Mutating a nanobody against a bacterial beta/gamma crystallin domain protein

The starting design is a 126-residue nanobody modelled against the strands of a bacterial beta/gamma crystallin 'Greek key' domain-containing protein. All structures and binding outcomes here are computed, and none has experimental support.

Target, possibly one domain of the full protein: MRRIIYLLLVVAMMTTTITPASASNVHVVGGGNGTCTYDGYHDYFSDVVFASTQVNSGPCSTVKVEAKIKVNGSWTIRSWYGYSGYVERSWGYDDFNWTRHTVWGGPSPAVWKIY

Starting nanobody: EVQLLESGGGLVQAGDSLRLSCAASGRTSGIRTVGWFRQAPGKEREFVAAINLNFDRTYYADSVKGRFTISRDNAKNTVYLQMNSLKPEDTAIYYCAARDPPFGGKIDSEDEYDYWGQGTQVTVSS

The two are predicted to dock like this:
Amino acid sequence: MRRIIYLLLVVAMMTTTITPASASNVHVVGGGNGTCTYDGYHDYFSDVVFASTQVNSGPCSTVKVEAKIKVNGSWTIRSWYGYSGYVERSWGYDDFNWTRHTVWGGPSPAVWKIY
Amino acid sequence: EVQLLESGGGLVQAGDSLRLSCAASGRTSGIRTVGWFRQAPGKEREFVAAINLNFDRTYYADSVKGRFTISRDNAKNTVYLQMNSLKPEDTAIYYCAARDPPFGGKIDSEDEYDYWGQGTQVTVSS
């Protein structure tokens, strides 16, 4: 799973967040029109989170990564988009909750959280 | 099942350098993060440095920033910790640790690391 690519994310996944680190990977299956596989990832250390959303195969290209973070005493959601099947972003925070990852390519987006 | 083996520890004087090695064997293809932790006598084990192998991102505890450098050699399945300008306060048993690929987590949390080496002693005399 080596990455030489850069950046780029939306909503919402119903699947339970059991097994936080290996939370259910969701893939969009296009039937004979192409199938995408994808991953979400984050690391956090000190007061910075790094997160990415990546398409590993298939024709999906628009992606998003989001972080639920506390900044200046208030919880907010920060986000960044990618248009070539990859997005990564780092955010500074006072506190951190989750990242959320989105891949478009079918009739509705694939969306999931990593805690 | 992954085995980690540290090497390169020893007795040096303040200001000296050492390079620690963490050689990984077994089913290493799943490892995404390798970290170094250390435990001084009478203290709790603390985070030193880590490298995310997928993104080539490195992380350092404030106490070692600018003096220590973590790096890797994928061909040898080995991660290195170059320790420069060593101080007596760096005296500790140094452990390498690795994670299977979850989808991420807290880099400096011991609980996030699944595999641990046996440790190698570093002693820095005045």

Numbering is sequential along each chain and follows no antibody scheme. Target residues are always labelled as such; all others are the binder's.

CDR3 runs alongside a target strand, with F103, G105 and I107 forming backbone hydrogen bonds to the stretch from target H42 to Y44. N52, Y59 and R99 make polar contacts with target D43. F55 in CDR2 rests against target Y41, F50, S52 and Y86, while framework residue F47 joins Y59, I107 and D108 around target F45. Each trial mutates the best design so far, the incumbent, and is compared with it.

Trial 1 is F103Y+S109A, both in CDR3. F103 lies against target A21, N25 and I114 and pairs its backbone with target H42; S109 has no lasting contact. The mutant's predicted target binding is enhanced, and it becomes the incumbent. Y103 keeps the contacts with target H42 and I114, and A109 stays free. Elsewhere, R57 gains a hydrogen bond to target S90 and R99 loses its bond to target Y41. These exchanges neither explain the gain nor single out either mutation.

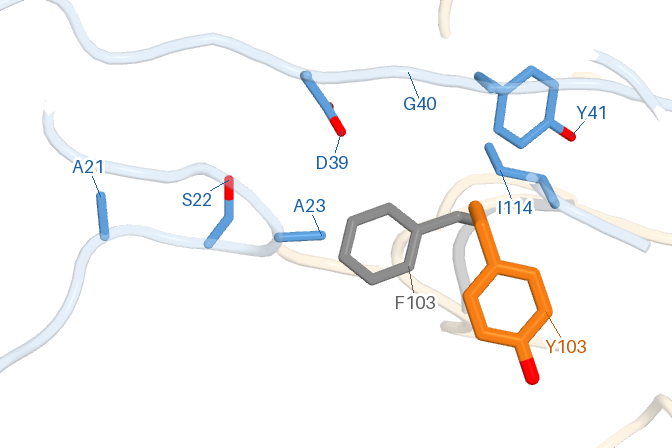
F103Y near target A21, Y41 and I114, with the old side chain in gray, the new one in orange and target residues in blue. In every panel, a dashed line is a polar contact in that particular model; some don't hold up in repeat predictions, and the text doesn't count them.

Trial 2 is R57V+G104N. R57 in CDR2 leans on target F50 and hydrogen-bonds to target S90, while G104 in CDR3 grazes target Y41, H42 and D43. Computationally, this binder compares very unfavorably with the incumbent. No reliable bound arrangement emerges. Valine lacks arginine's reach and polar tip, and asparagine may crowd the strand, so either could be responsible.

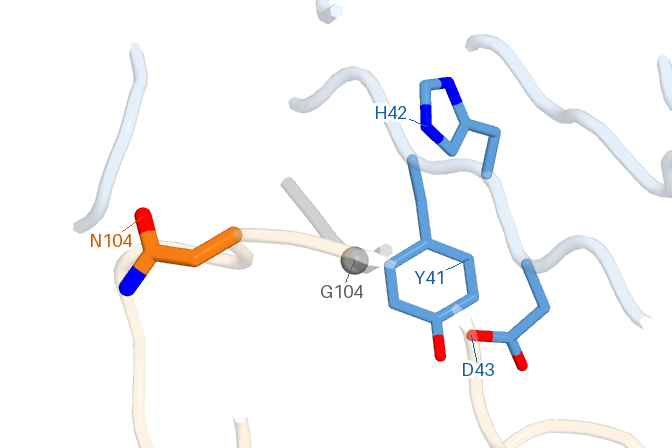
G104N overlaid on the earlier pose, beside target Y41, H42 and D43.

Trial 3 is P102R+A109S in CDR3. P102 brushes target G40 and Y41, and A109 has no regular partner. The expected effect on affinity is detrimental. S109 also makes no lasting contact, but R102 sits close to target R3. Repulsion between the positive charges is a plausible cause, although the reversion at 109 is not tested separately.

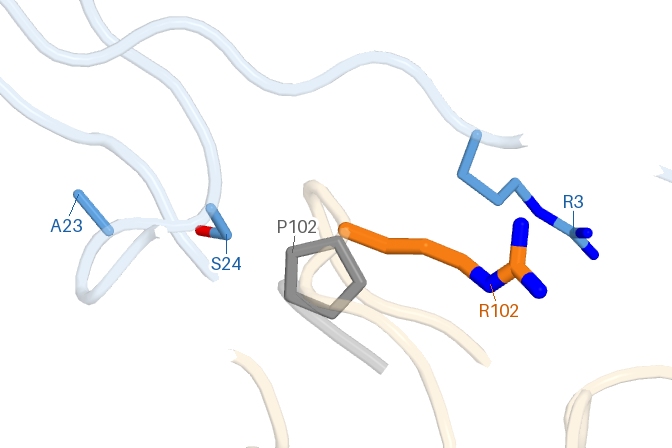
P102R with target R3, A23 and S24.

Trial 4 is D108R, at a CDR3 residue that rests against target F45. With the incumbent as reference, predicted affinity decreases sharply. The mutant cannot be placed on the target with confidence. A longer side chain of opposite charge may fit poorly beside the ring or disturb the loop's shape.

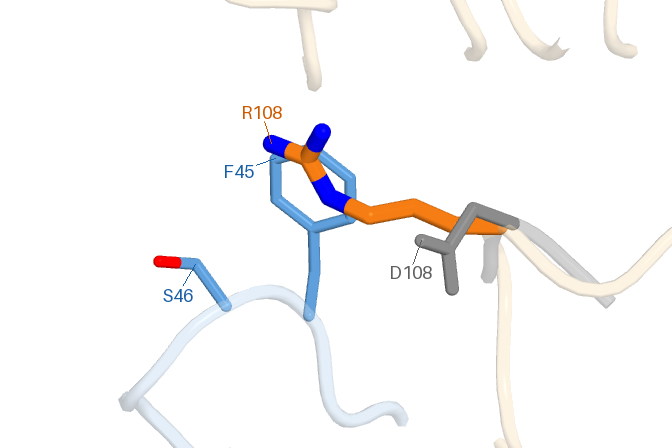
D108R overlaid on the earlier pose, beside target F45 and S46.

Trial 5 is N52S+D100R. N52 in CDR2 hydrogen-bonds to target Y41 and D43, whereas D100 in CDR3 has no stable contact. After these mutations, modelled affinity is higher, and both are carried forward. S52 keeps the bond to target D43, and R100 only skims target Y41. T33 gains a hydrogen bond to target D43, and F55 spreads onto target H42 and D43. Meanwhile, R57 lets go of target S90, and Y103 leaves target H42 and I114. The smaller serine may let its neighbors settle closer to the strand, though D100R could contribute too.

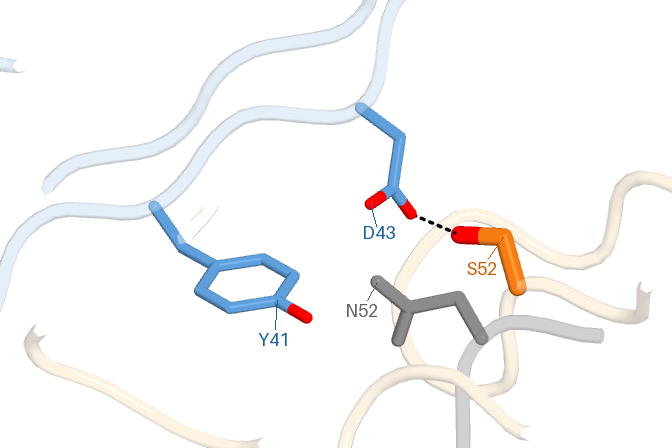
N52S with target Y41 and D43.

Trial 6 is P101N+Y103P in CDR3. P101 sits against target D39 and Y41, and Y103 now lies on the target helix at R2, R3 and Y6. Predicted association is strongly disfavored relative to the incumbent. The binder shifts: P103 contacts target I114 and the backbone of target H42, but N101 only grazes target T19 and Y41, and T33 loses its bond to target D43. Moving a backbone-restricting proline probably reshapes the loop.

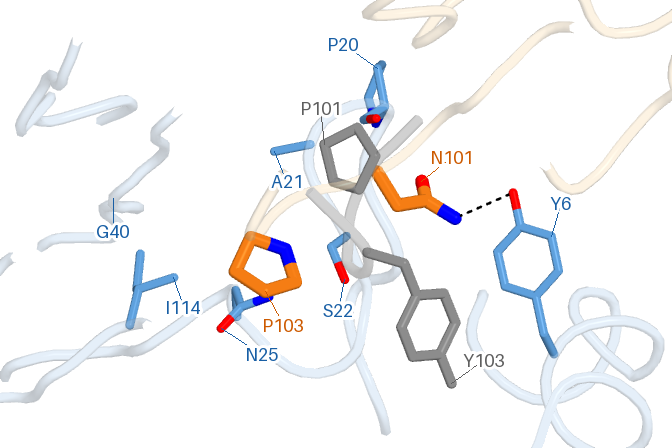
P101N+Y103P near target Y6, G40 and I114, with the old binder overlaid on the new pose.

Trial 7 is S52G, at the CDR2 serine that hydrogen-bonds to target D43. The mutant's computed target binding is greatly diminished, and no dependable pose is found. Asparagine and serine can both donate a side-chain hydrogen bond to this aspartate. Glycine cannot, which likely matters, and it may also loosen the loop.

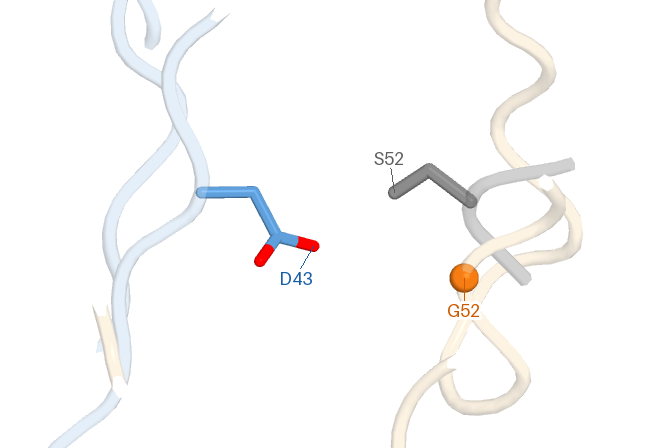
S52G with target D43.

Trial 8 is R32M+S52K. R32 in CDR1 forms a salt bridge with target D39 and lies against target Y41, while S52 bonds to target D43. Computationally, this mutant binds far less favorably than the incumbent. Its placement is uncertain. Methionine cannot keep the salt bridge, and lysine, though opposite in charge to aspartate, may be too long for serine's place.

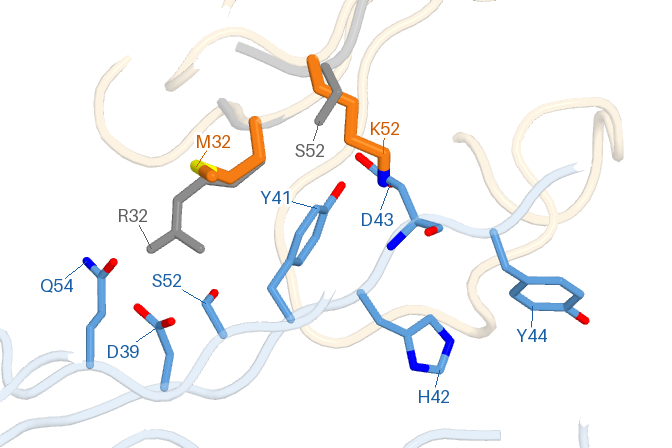
R32M+S52K overlaid on the earlier pose, near target D39, Y41 and D43.

Trial 9 is R100Y+K106V in CDR3. R100 lightly touches target Y41, and K106 lies along target Y44. The predicted effect on affinity is strongly detrimental, with no trustworthy complex to inspect. Short, branched valine may cover the ring less well than lysine's long chain, or tyrosine may disturb the loop.

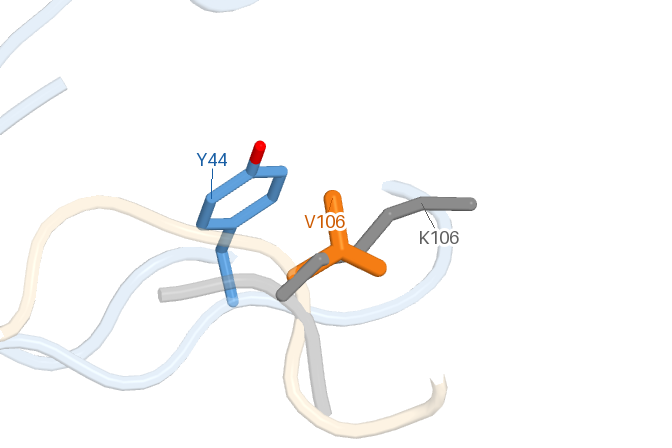
K106V overlaid on the earlier pose, beside target Y44.

Trial 10 is T33S in CDR1. T33 hydrogen-bonds to target Y41 and D43 and also presses against that aspartate. Relative to the incumbent, computed affinity decreases greatly. The binder moves, S33 holds no lasting contact, and R99 and P101 no longer pack against target Y41. Since serine retains the hydroxyl, threonine's methyl group probably fills space and keeps that hydroxyl oriented.

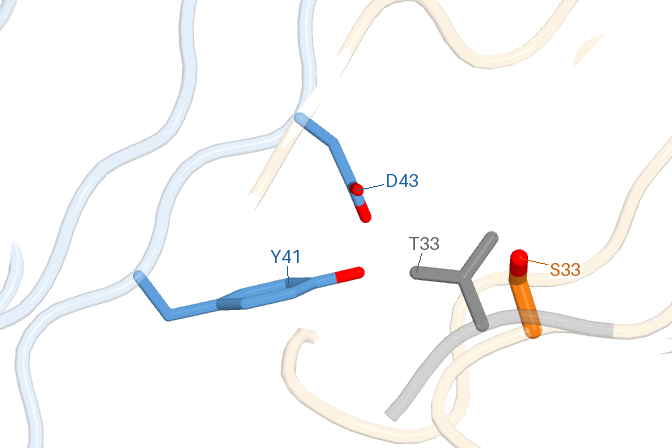
T33S with target Y41 and D43.

Trial 11 is I107H in CDR3. I107 nestles against target D43, Y44 and F45 and pairs with the backbone of target Y44. After I107H, expected affinity is much lower, and the binder has no well-defined position. A flat, polar imidazole is probably a poor substitute for a branched hydrophobic side chain on this largely aromatic patch.

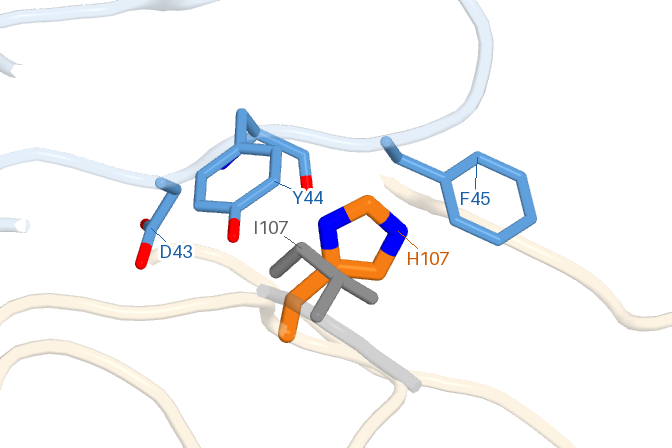
I107H overlaid on the earlier pose, beside target D43, Y44 and F45.

Trial 12 is T33Y, again at the threonine bonded to target Y41 and D43. Modelled association is heavily disfavored relative to the incumbent. In a shifted pose, Y33 touches target D43 without threonine's hydrogen bonds, R32 loses its salt bridge to target D39, and R99 parts from target Y41. Taken with T33S, this suggests a site closely fitted to threonine's size and shape.

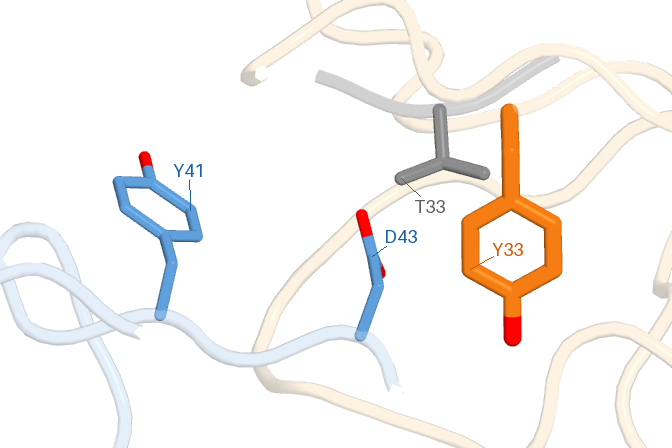
T33Y with target Y41 and D43.

Trial 13 is N54Q in CDR2. N54 makes only glancing contact with target S52, Y86 and E88. The mutant's predicted target binding is enhanced, and it becomes the incumbent. The binder's Q54 rests on target Y41 and hydrogen-bonds to target S52, Q54 and Y86, while the G105 backbone gains a further bond to target H42. The extra methylene apparently brings the same amide group within reach of polar partners.

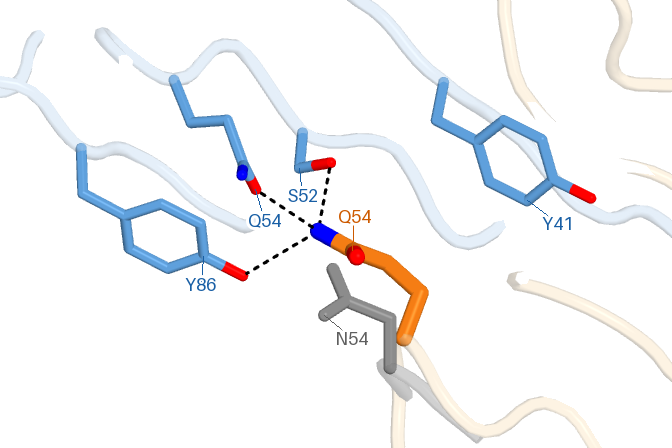
N54Q with target Y41, S52, Q54 and Y86.

Trial 14 is G105S+I107L in CDR3. G105 pairs its backbone with target H42 and Y44, and I107 covers target D43, Y44 and F45. Computationally, the mutant compares very unfavorably with the incumbent and yields no convincing pose. A side chain at 105 may obstruct the backbone pairing, and leucine favors an extended strand less than isoleucine does. Their effects cannot be separated here.

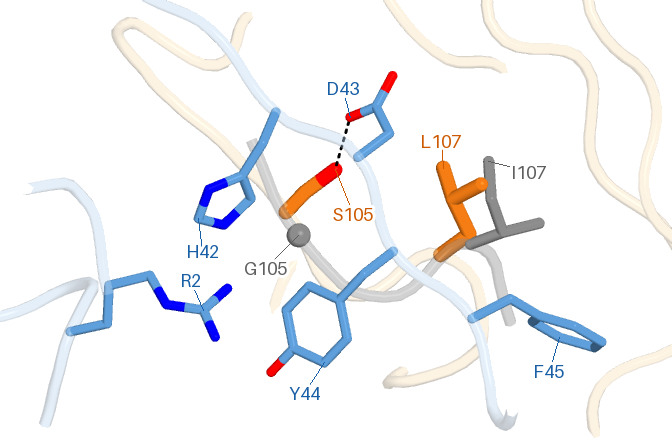
G105S+I107L overlaid on the earlier pose, along target H42, D43, Y44 and F45.

Trial 15 is F55V in CDR2. F55 spans target Y41, H42, D43, F50, A51, S52 and E88. The expected effect on affinity is severely detrimental. V55 reaches only target Y41 and F50, and the binder shifts. Y103 returns to target H42 and I114, but T33 loses its hydrogen bonds and Q54 its bond to target S52. The broad ring likely both fills this surface and positions its polar neighbors.

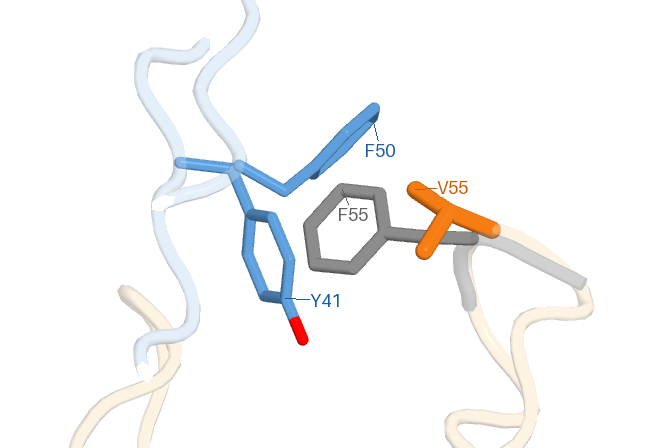
F55V near target Y41 and F50, with the old binder overlaid on the new pose.

Trial 16 is Y59H+Y103P. Y59 in CDR2 leans on target F45, and Y103 in CDR3 on target R3. Predicted association is strongly disfavored relative to the incumbent. H59 contacts target F50 instead, and P103 meets target H42 and I114. R99 loses its packing against target Y41, P101 leaves target D39, and G105 loses its added bond to target H42. Reduced cover of target F45, a reshaped CDR3, or both may account for the drop.

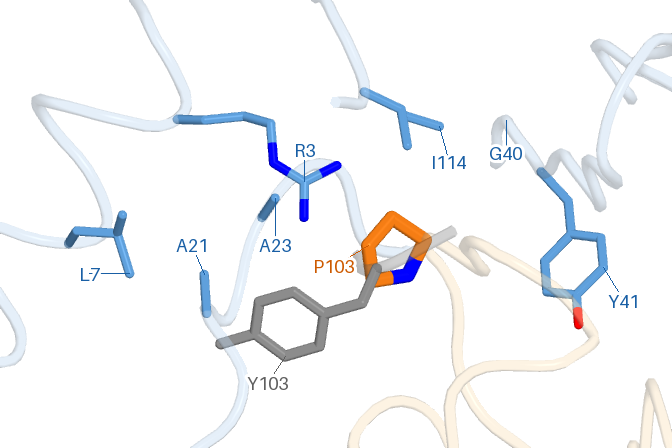
Y103P with target R3, L7, Y41 and I114.

The best design overall comes from trial 13 and carries N52S+N54Q+D100R+F103Y+S109A. Its interface is confidently modelled, and its predicted binding is far better than the starting design's.

Final nanobody: EVQLLESGGGLVQAGDSLRLSCAASGRTSGIRTVGWFRQAPGKEREFVAAISLQFDRTYYADSVKGRFTISRDNAKNTVYLQMNSLKPEDTAIYYCAARRPPYGGKIDAEDEYDYWGQGTQVTVSS

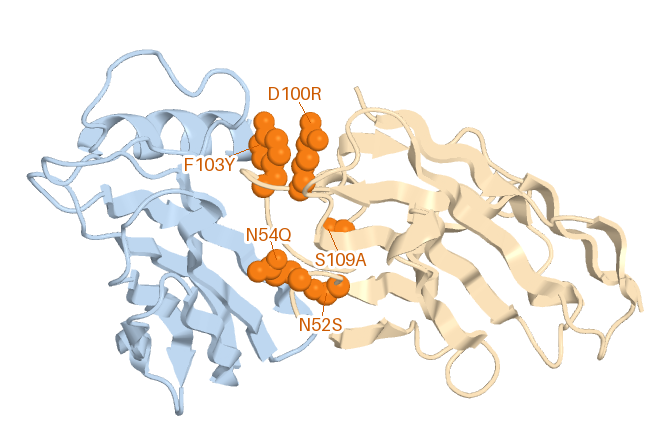
The final complex, with the target in pale blue, the binder in pale orange and side chains that differ from the start as orange spheres.

The predictions favor a binder that follows the target strand from D39 to F45 and matches its mix of acidic and aromatic side chains. Around target D43, they favor compact hydrogen-bond donors, threonine at 33 and serine at 52, though serine's gain is seen only together with D100R. R99 and R32 supply salt bridges to target D43 and D39, respectively. Position 55 suits a broad aromatic ring, and position 54 an amide with glutamine's reach, the only gain traced to a single mutation.

Along CDR3, the favored design keeps proline at 101, glycine at 105 and isoleucine at 107, with the latter two pairing to the target backbone. K106 covers target Y44, and F47, Y59, I107 and D108 surround target F45. Acidic E112 complements target R2 and R3, whereas added positive charge at 102 appears unhelpful.

The predictions argue against resizing T33, removing the side chain at 52, shrinking F55, or placing histidine at 107 or arginine at 108. Proline at 103 is suspect, although it is never tried alone. Contact with target I114 appears to be a poor trade when it comes with a loss of contacts around target Y41 and D43.